# Nanobody design against a Naasia methyltransferase

The target was a class I SAM-dependent methyltransferase from Naasia, possibly one domain of the full protein. The site ran across several strands, with helices and loops alongside, and mixed hydrophobic patches with charged side chains.

Target sequence: MRSDPASVLDDIDRRWAGERLSRVVDAVVAELPAGRELRLLDCGGDLGHLLAAGRAARGSLDAVYVSASPSAIVRAMKRSGAAGLLADPAREWPVRDGAADVVLCAFAEHRPAEFHRVLTPGGVVVFVAAEADVAALDDDVYPWFEHDQTRTVPAAEGVVSVVRYRRRRRPLSW

Starting nanobody: EVQLVESGGGLVQAGGSLRLSCVASGITLENSFMAWYRQPPGNERDWVATIQGDLTFYADSVKGRFTVSRDNAKNTLYLQMNSLEPEDTATYYCWDIYNMIWGQGTLVTVSS

The two are predicted to dock like this:
């Protein structure tokens, strides 16, 4: 797997830095389940900004930042203190069935079957998406997840939704 | 059943060295995805190093001083810690990324 160019990563960091997405970060942290030993997978796209905020608010997280980009992993680990996992997006994550309590997916590839596989039966996925994309998100995740909560917040880039879904015990039949 | 047992901690003076071990059972460490974390007294666990197949990553605070490695024949993960500082005082944990499970920890105390 190949590292992203530094300019790409710098653009992502600028997007998440400062006050541009601060209300979104707060909304994501507010959607994390209660409890002490939260096991969390961030599926990429935010370079660990969400994990850093979650850790700051809760004191600790048992967290993994997943990426196909070694340079993105290095940035996310340095920012958040979370473990990095280099993973091929075309393959199963090297994570056991039911290992995690939460998956975070912020402006990253939707993998609802994989998110379902790695989550414990009571687990949740928290998405960050442009408000205009939420209807497509609902359709994409419907067989694996049940909608739980939506928070819509203004950001410098327009209106963003933070959407939490609860893992279905069994995927709906197709 | 997967178990991780850390050892090798102890009291050491600043500038000294220690090697920590994490013996795994129930998994094979060859090409595994493992990490070292540490928890300073009164603080949260912080990432120290990751080994993922042949790839290694280090926190800035330990880069150049610490080395993660494994011995596949002994199914053991190591953390070689050199040039230790009082700020390195912590309980050190190994973590199996695949199962998202922790070992029990081994205490390292670095005195001035």
């Amino acid at each position: 797997m190949r590292s992203d160019p530094a300019s790409v990563l710098d653009d992502i960091d600028r997007r998440w830095a400062g006050e541009r997405l601060s209300r979104v970060v707060d909304a994501v942290v507010a959607e994390l389940p209660a409890g002490r030993e939260l096991r969390l997978l961030d599926c990429g796209g935010d370079l660990g900004h969400l994990l850093a905020a979650g850790r700051a608010a809760r004191g600790s997280l048992d967290a993994v930042y997943v990426s196909a980009s070694p340079s993105a992993i290095v940035r996310a680990m340095k920012r958040s203190g979370a473990a990095g996992l280099l993973a091929d997006p075309a393959r199963e994550w090297p994570v056991r069935d039911g290992a995690a309590d939460v998956v975070l997916c912020a402006f990253a590839e939707h993998r609802p079957a994989e998110f379902h596989r790695v989550l414990t039966p009571g687990g949740v996925v928290v998405f960050v998406a442009a408000e205009a994309d939420v209807a497509a998100l609902d359709d994409d995740v419907y067989p694996w997840f049940e909608h739980d909560q939506t928070r819509t917040v203004p950001a410098a880039e327009g209106v963003v939704s933070v959407v939490r879904y609860r893992r279905r015990r069994r995927p709906l039949s197709w | 059943e997967v178990q991780l047992v850390e050892s090798g901690g102890g009291l050491v003076q600043a500038g000294g060295s220690l090697r920590l071990s994490c013996v795994a059972s129930g998994i094979t460490l060859e090409n595994s995805f493992m990490a070292w974390y540490r928890q300073p007294p009164g603080n949260e666990r912080d990432w120290v190093a990751t080994i993922q197949g042949d790839l290694t990553f280090y926190a800035d605070s330990v880069k150049g001083r610490f080395t993660v490695s494994r011995d596949n024949a002994k199914n053991t993960l190591y953390l070689q810690m050199n040039s230790l500082e009082p700020e390195d005082t912590a309980t050190y944990y190994c973590w199996d990324i695949y199962n998202m499970i922790w070992g029990q920890g081994t205490l390292v105390t670095v005195s001035s």

Residues are numbered sequentially along each chain, not by an antibody scheme. All structures were computed, and every verdict on binding came from a prediction about the interface, not a measurement.

## 1. I97L and N99E

Together, I97L and N99E in the nanobody's CDR3 were predicted to strengthen binding. L97 kept the isoleucine's contacts with target V64 and L85 and added V95. E99 replaced a hydrogen bond to target R96 with a salt bridge. Wider hydrophobic contact and charge pairing were both plausible gains, though neither was tested alone. This candidate became the current lead.

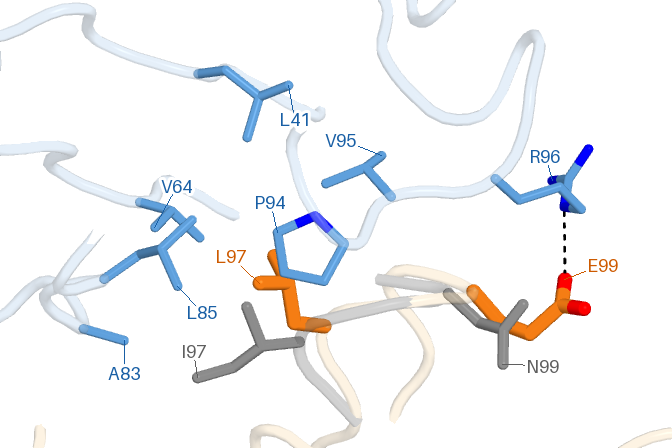
I97L and N99E near target V64, L85, V95 and R96, with old side chains gray, new ones orange and target residues blue. Each close-up shows one of several predicted models, with close polar atoms joined by dashes; only those that persist from model to model count as bonds in the text.

## 2. M100W

The CDR3 mutation M100W scored above the current lead and was kept. Methionine had touched target R39, L41, A99 and A100. Tryptophan gave up A100 but reached D62 and V64, while nanobody W102 lost its packing against D62. The broad indole ring probably covered this stretch of the strands more fully.

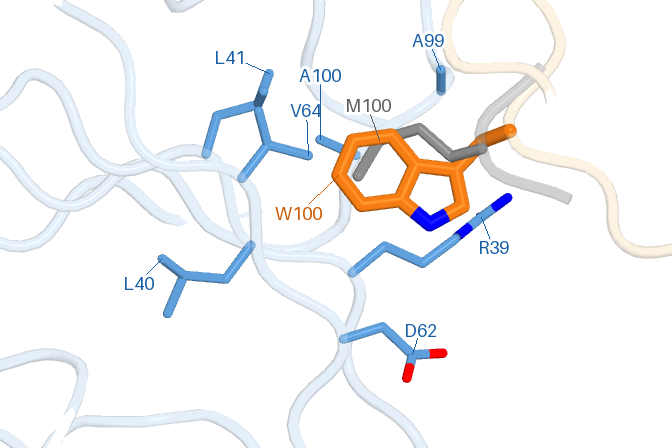
M100W among target R39, L41, D62, V64 and A99.

## 3. W95Y

W95Y, also in CDR3, was predicted to weaken binding sharply. Tryptophan had rested on target V64, whereas tyrosine touched A83 and hydrogen-bonded to D62. Nanobody L97 also lost target V95. The new polar bond apparently could not make up for the lost hydrophobic contacts.

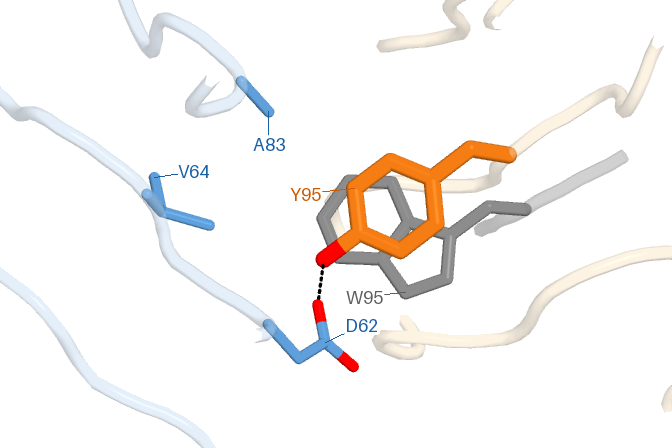
W95Y beside target D62, V64 and A83.

## 4. Y98S

With Y98S in CDR3, the candidate was expected to be a weaker binder. Serine preserved the backbone hydrogen bond to target R96 but lost the ring's contacts with P94, V95 and R96. This suggested that the side chain contributed beyond the backbone pairing.

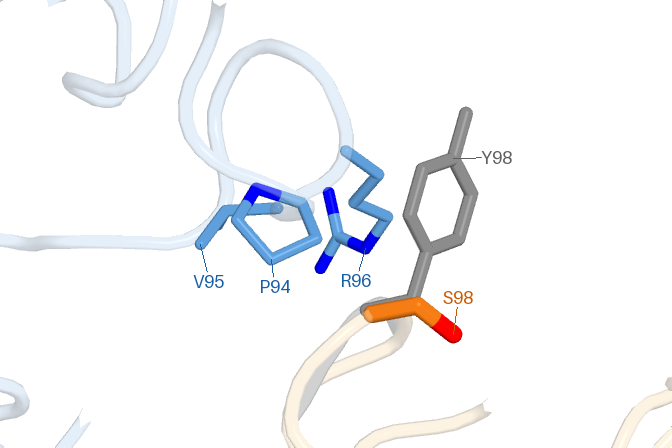
Y98S at the target loop of P94, V95 and R96.

## 5. F57N

F57N in CDR2 was predicted to be helpful, and this candidate became the current lead. Phenylalanine had lain against I73, V74 and M77 on a target helix, while asparagine touched only M77. The contacts did not explain the gain, although the bulky ring may have fitted awkwardly.

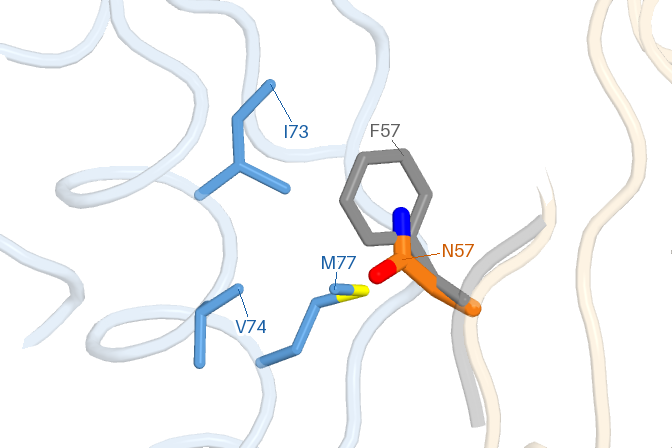
F57N next to target I73, V74 and M77.

## 6. Y98F

Y98F was predicted to be harmless, scoring about level with the current lead. Phenylalanine reproduced the contacts with target P94, V95 and R96, including the backbone bond. The tyrosine hydroxyl therefore seemed dispensable, but with nothing gained, Y98 stayed.

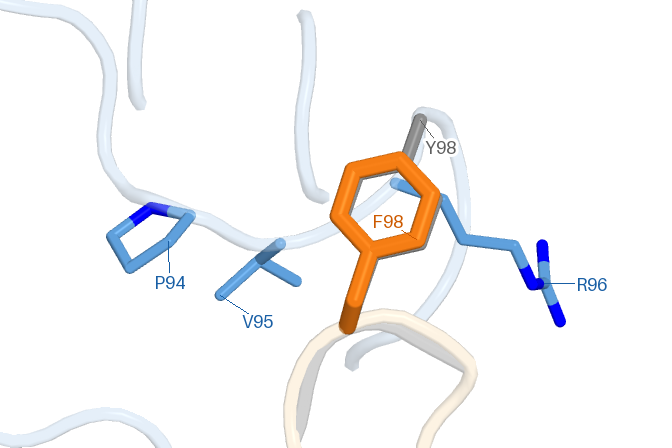
Y98F against target P94, V95 and R96.

## 7. F33Y and L55I

Pairing F33Y in CDR1 with L55I in CDR2 was predicted to be harmful. Y33 gained a hydrogen bond to the backbone of target G84 and still touched G84 and L85, but lost A83. I55 only grazed target L86, which leucine had rested against. Either loss of packing could have been responsible.

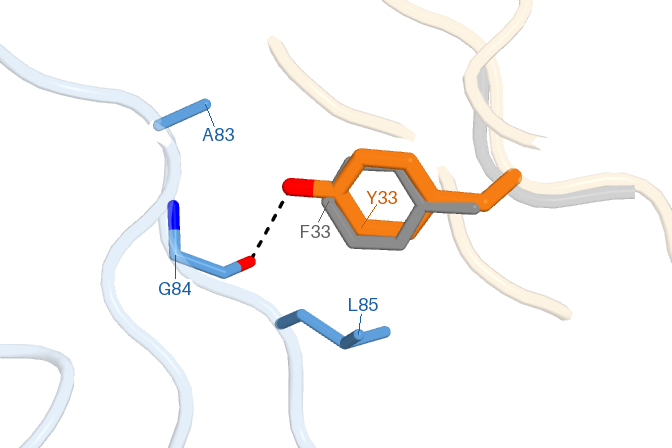
F33Y along target A83, G84 and L85.

## 8. W100Y

W100Y scored far below the current lead, in which W100 now also showed a hydrogen bond to target D62. Tyrosine bonded to the backbone of target L40 and D62 and kept most of the packing, but lost V64. As at nanobody position 95, new hydrogen bonds seemed a poor exchange for covering that valine.

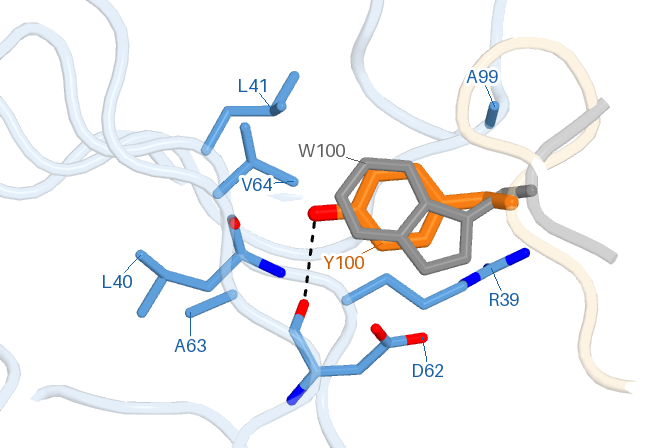
W100Y near target R39, L40, L41, D62 and V64.

## 9. Y98L

Y98L was predicted to weaken binding. Leucine kept the backbone bond to target R96, but its side chain met only V95, losing P94 and R96. Hydrophobicity alone appeared insufficient, perhaps because a flat ring lies better against proline and arginine.

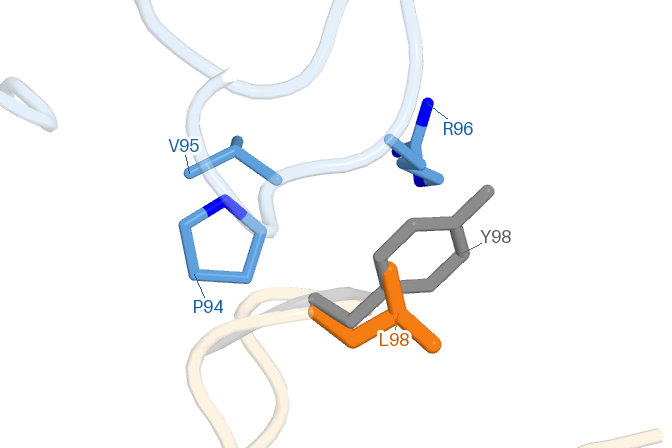
Y98L beside target P94, V95 and R96.

## 10. E99D

Shortening the CDR3 acid with E99D left predicted binding essentially unchanged. Aspartate still formed the salt bridge with target R96, although nanobody W100 lost its hydrogen bond to D62. Either acid length seemed acceptable, and the current lead retained E99.

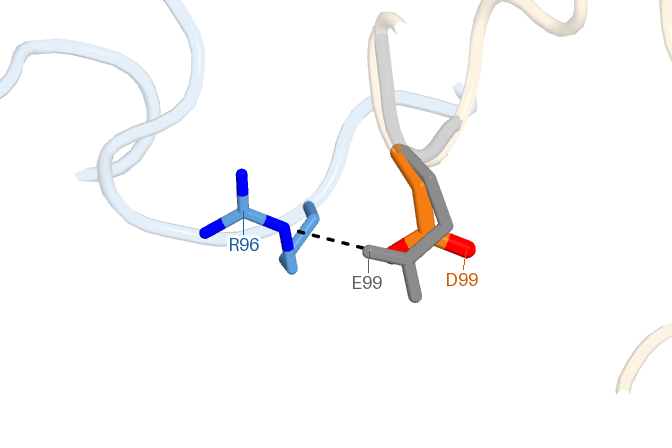
E99D facing target R96.

## 11. Q52L and W100Y

Combining Q52L in CDR2 with W100Y gave a candidate expected to be a much weaker binder. It could not be placed reliably on the target, so its contacts were unknown. In the current lead, Q52 touched target L86 and hydrogen-bonded to its backbone, a bond that leucine's side chain cannot make. W100Y had already scored poorly alone, leaving the share due to Q52L unclear.

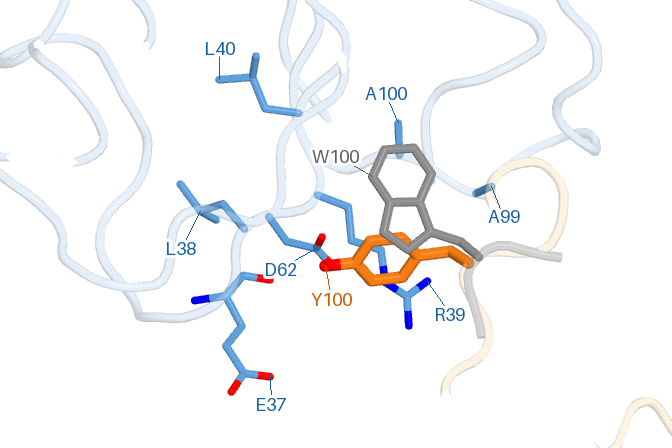
W100Y, with the variant laid onto the earlier design's pose, near target R39, L40, D62 and A99.

## 12. Y98L and E99D

The candidate carrying Y98L and E99D scored below the current lead. L98 touched target V95 and R96 but missed P94, while D99 kept the salt bridge and also leaned on R96. Nanobody W100 lost target A99. Given how each mutation had fared alone, Y98L was the likelier cause.

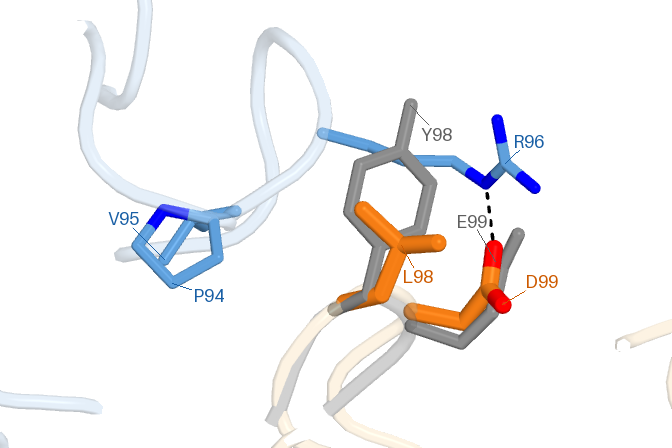
Y98L and E99D at target P94, V95 and R96.

## 13. L55A and L97N

L55A with L97N was predicted to be very harmful. Alanine made no consistent contact where leucine had met target L86. N97 still touched target L85 but traded V95 for a hydrogen bond to the P94 backbone. Both mutations removed hydrophobic contact, and their effects could not be separated.

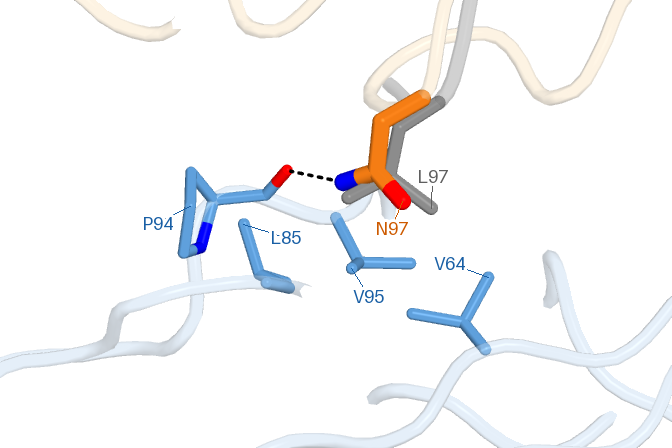
L97N among target V64, L85, P94 and V95.

## 14. Q52I and L55N

Two CDR2 mutations, Q52I and L55N, were together predicted to weaken binding greatly. Neither new side chain stayed in contact with the target, so L86 lost both packing partners and the hydrogen bond to its backbone. Nanobody F33 also lost target A83. Releasing this strand probably explained the drop.

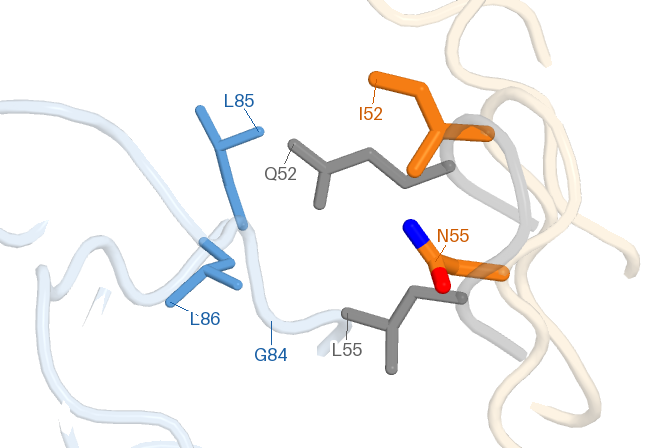
Q52I and L55N near target G84, L85 and L86.

## 15. N57K and Y98W

With N57K and Y98W, the candidate fell far below the current lead in predicted binding. K57 still touched target M77, and W98 kept all the tyrosine's contacts with P94, V95 and R96, so the contacts offered no explanation. A positive charge near target K78 or an oversized ring at nanobody position 98 might have been unfavorable.

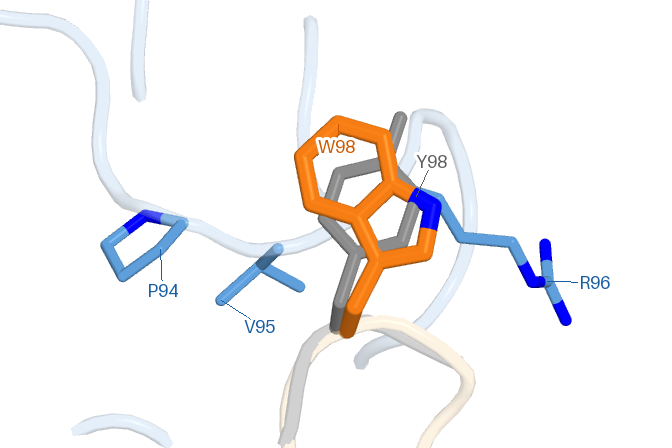
Y98W against target P94, V95 and R96.

## 16. F33W and Y98L

F33W alongside Y98L was expected to give a far weaker binder. W33 touched only target L85, losing A83 and G84, and L98 again packed against V95 alone. The drop exceeded that of Y98L by itself, suggesting that the larger ring fitted poorly at nanobody position 33.

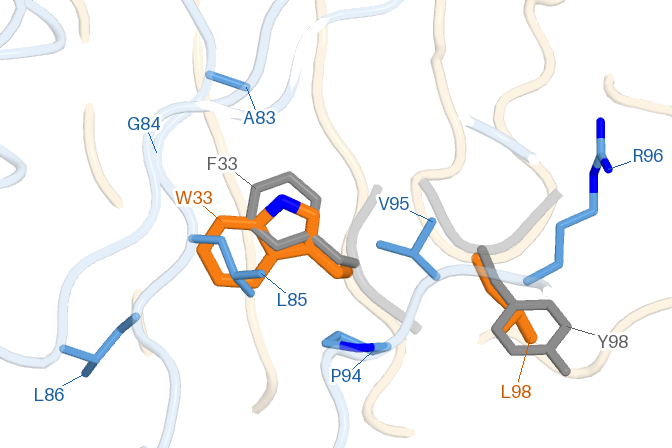
Y98L and F33W near target A83, G84, L85, P94, V95 and R96.

## 17. Q52Y

Q52Y scored about the same as the current lead and was not carried forward. Tyrosine gave up both the packing and the backbone bond at target L86 and lay against L85 instead. Nanobody R45 gained a salt bridge with target D62, while W100 lost its bond there. The glutamine's hydrogen bond thus appeared replaceable when other contacts compensated.

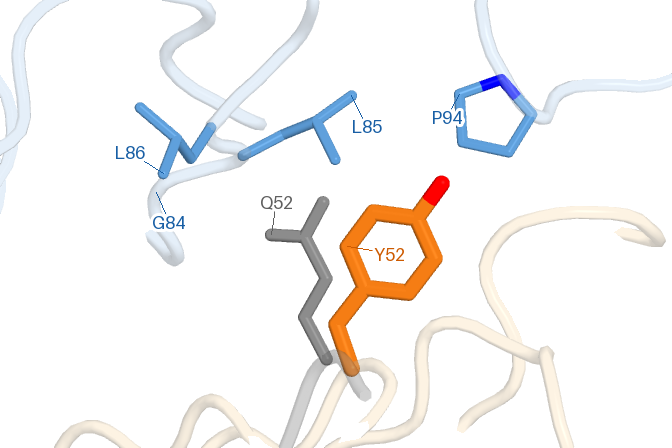
Q52Y beside target L85 and L86.

## 18. W100F

W100F was predicted to be severely harmful. Phenylalanine kept target R39, L41, D62 and A99 and added V95 and A100, but lost V64 and the hydrogen bond to D62. Methionine, tyrosine and phenylalanine had all missed V64 and scored below tryptophan, making that reach a plausible reason for the preference.

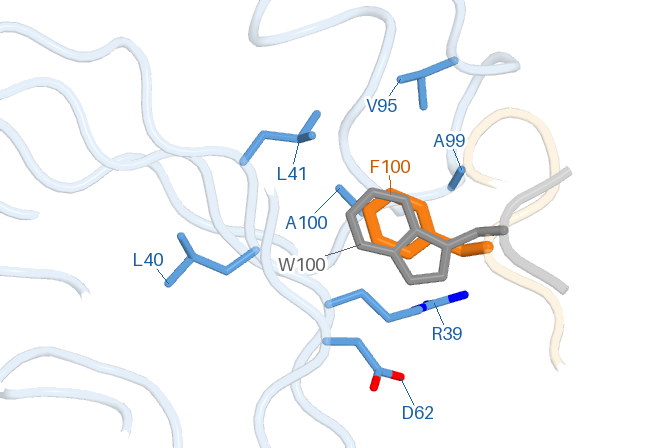
W100F among target R39, L41, D62, V95, A99 and A100.

## What this target wants from a binder

The best design was candidate 5, carrying F57N, I97L, N99E and M100W. It scored far above the starting nanobody, and its interface was predicted with confidence.

Final nanobody: EVQLVESGGGLVQAGGSLRLSCVASGITLENSFMAWYRQPPGNERDWVATIQGDLTNYADSVKGRFTVSRDNAKNTLYLQMNSLEPEDTATYYCWDLYEWIWGQGTLVTVSS

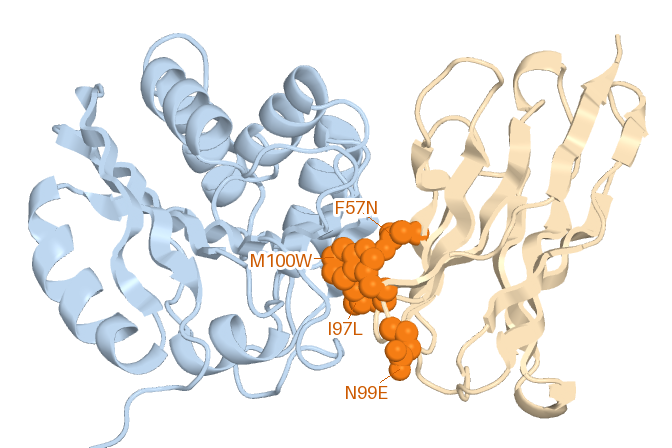
The whole final complex, with the target pale blue, the nanobody pale orange and side chains that differ from the start as orange spheres.

The predictions favored an interface built around CDR3, with tryptophans at nanobody positions 95 and 100 covering target V64. At position 98 they favored tyrosine or phenylalanine against target P94, V95 and R96. The supporting residues were L97, touching target L85 and V95, and either acid at position 99, paired with R96.

Outside CDR3, the favored design kept F33 along target A83 to L85 and L55 against L86, though both were varied only alongside other mutations. Position 52 accepted glutamine or tyrosine, and position 57 preferred asparagine to phenylalanine beside target M77. Framework residues E44, W47 and D60 also touched the target but were untested.

The predictions argued against shrinking either CDR3 tryptophan, removing the ring at position 98, enlarging F33 or pulling CDR2 away from the target strand. Exchanging hydrophobic packing for a new hydrogen bond repeatedly accompanied weaker predicted binding.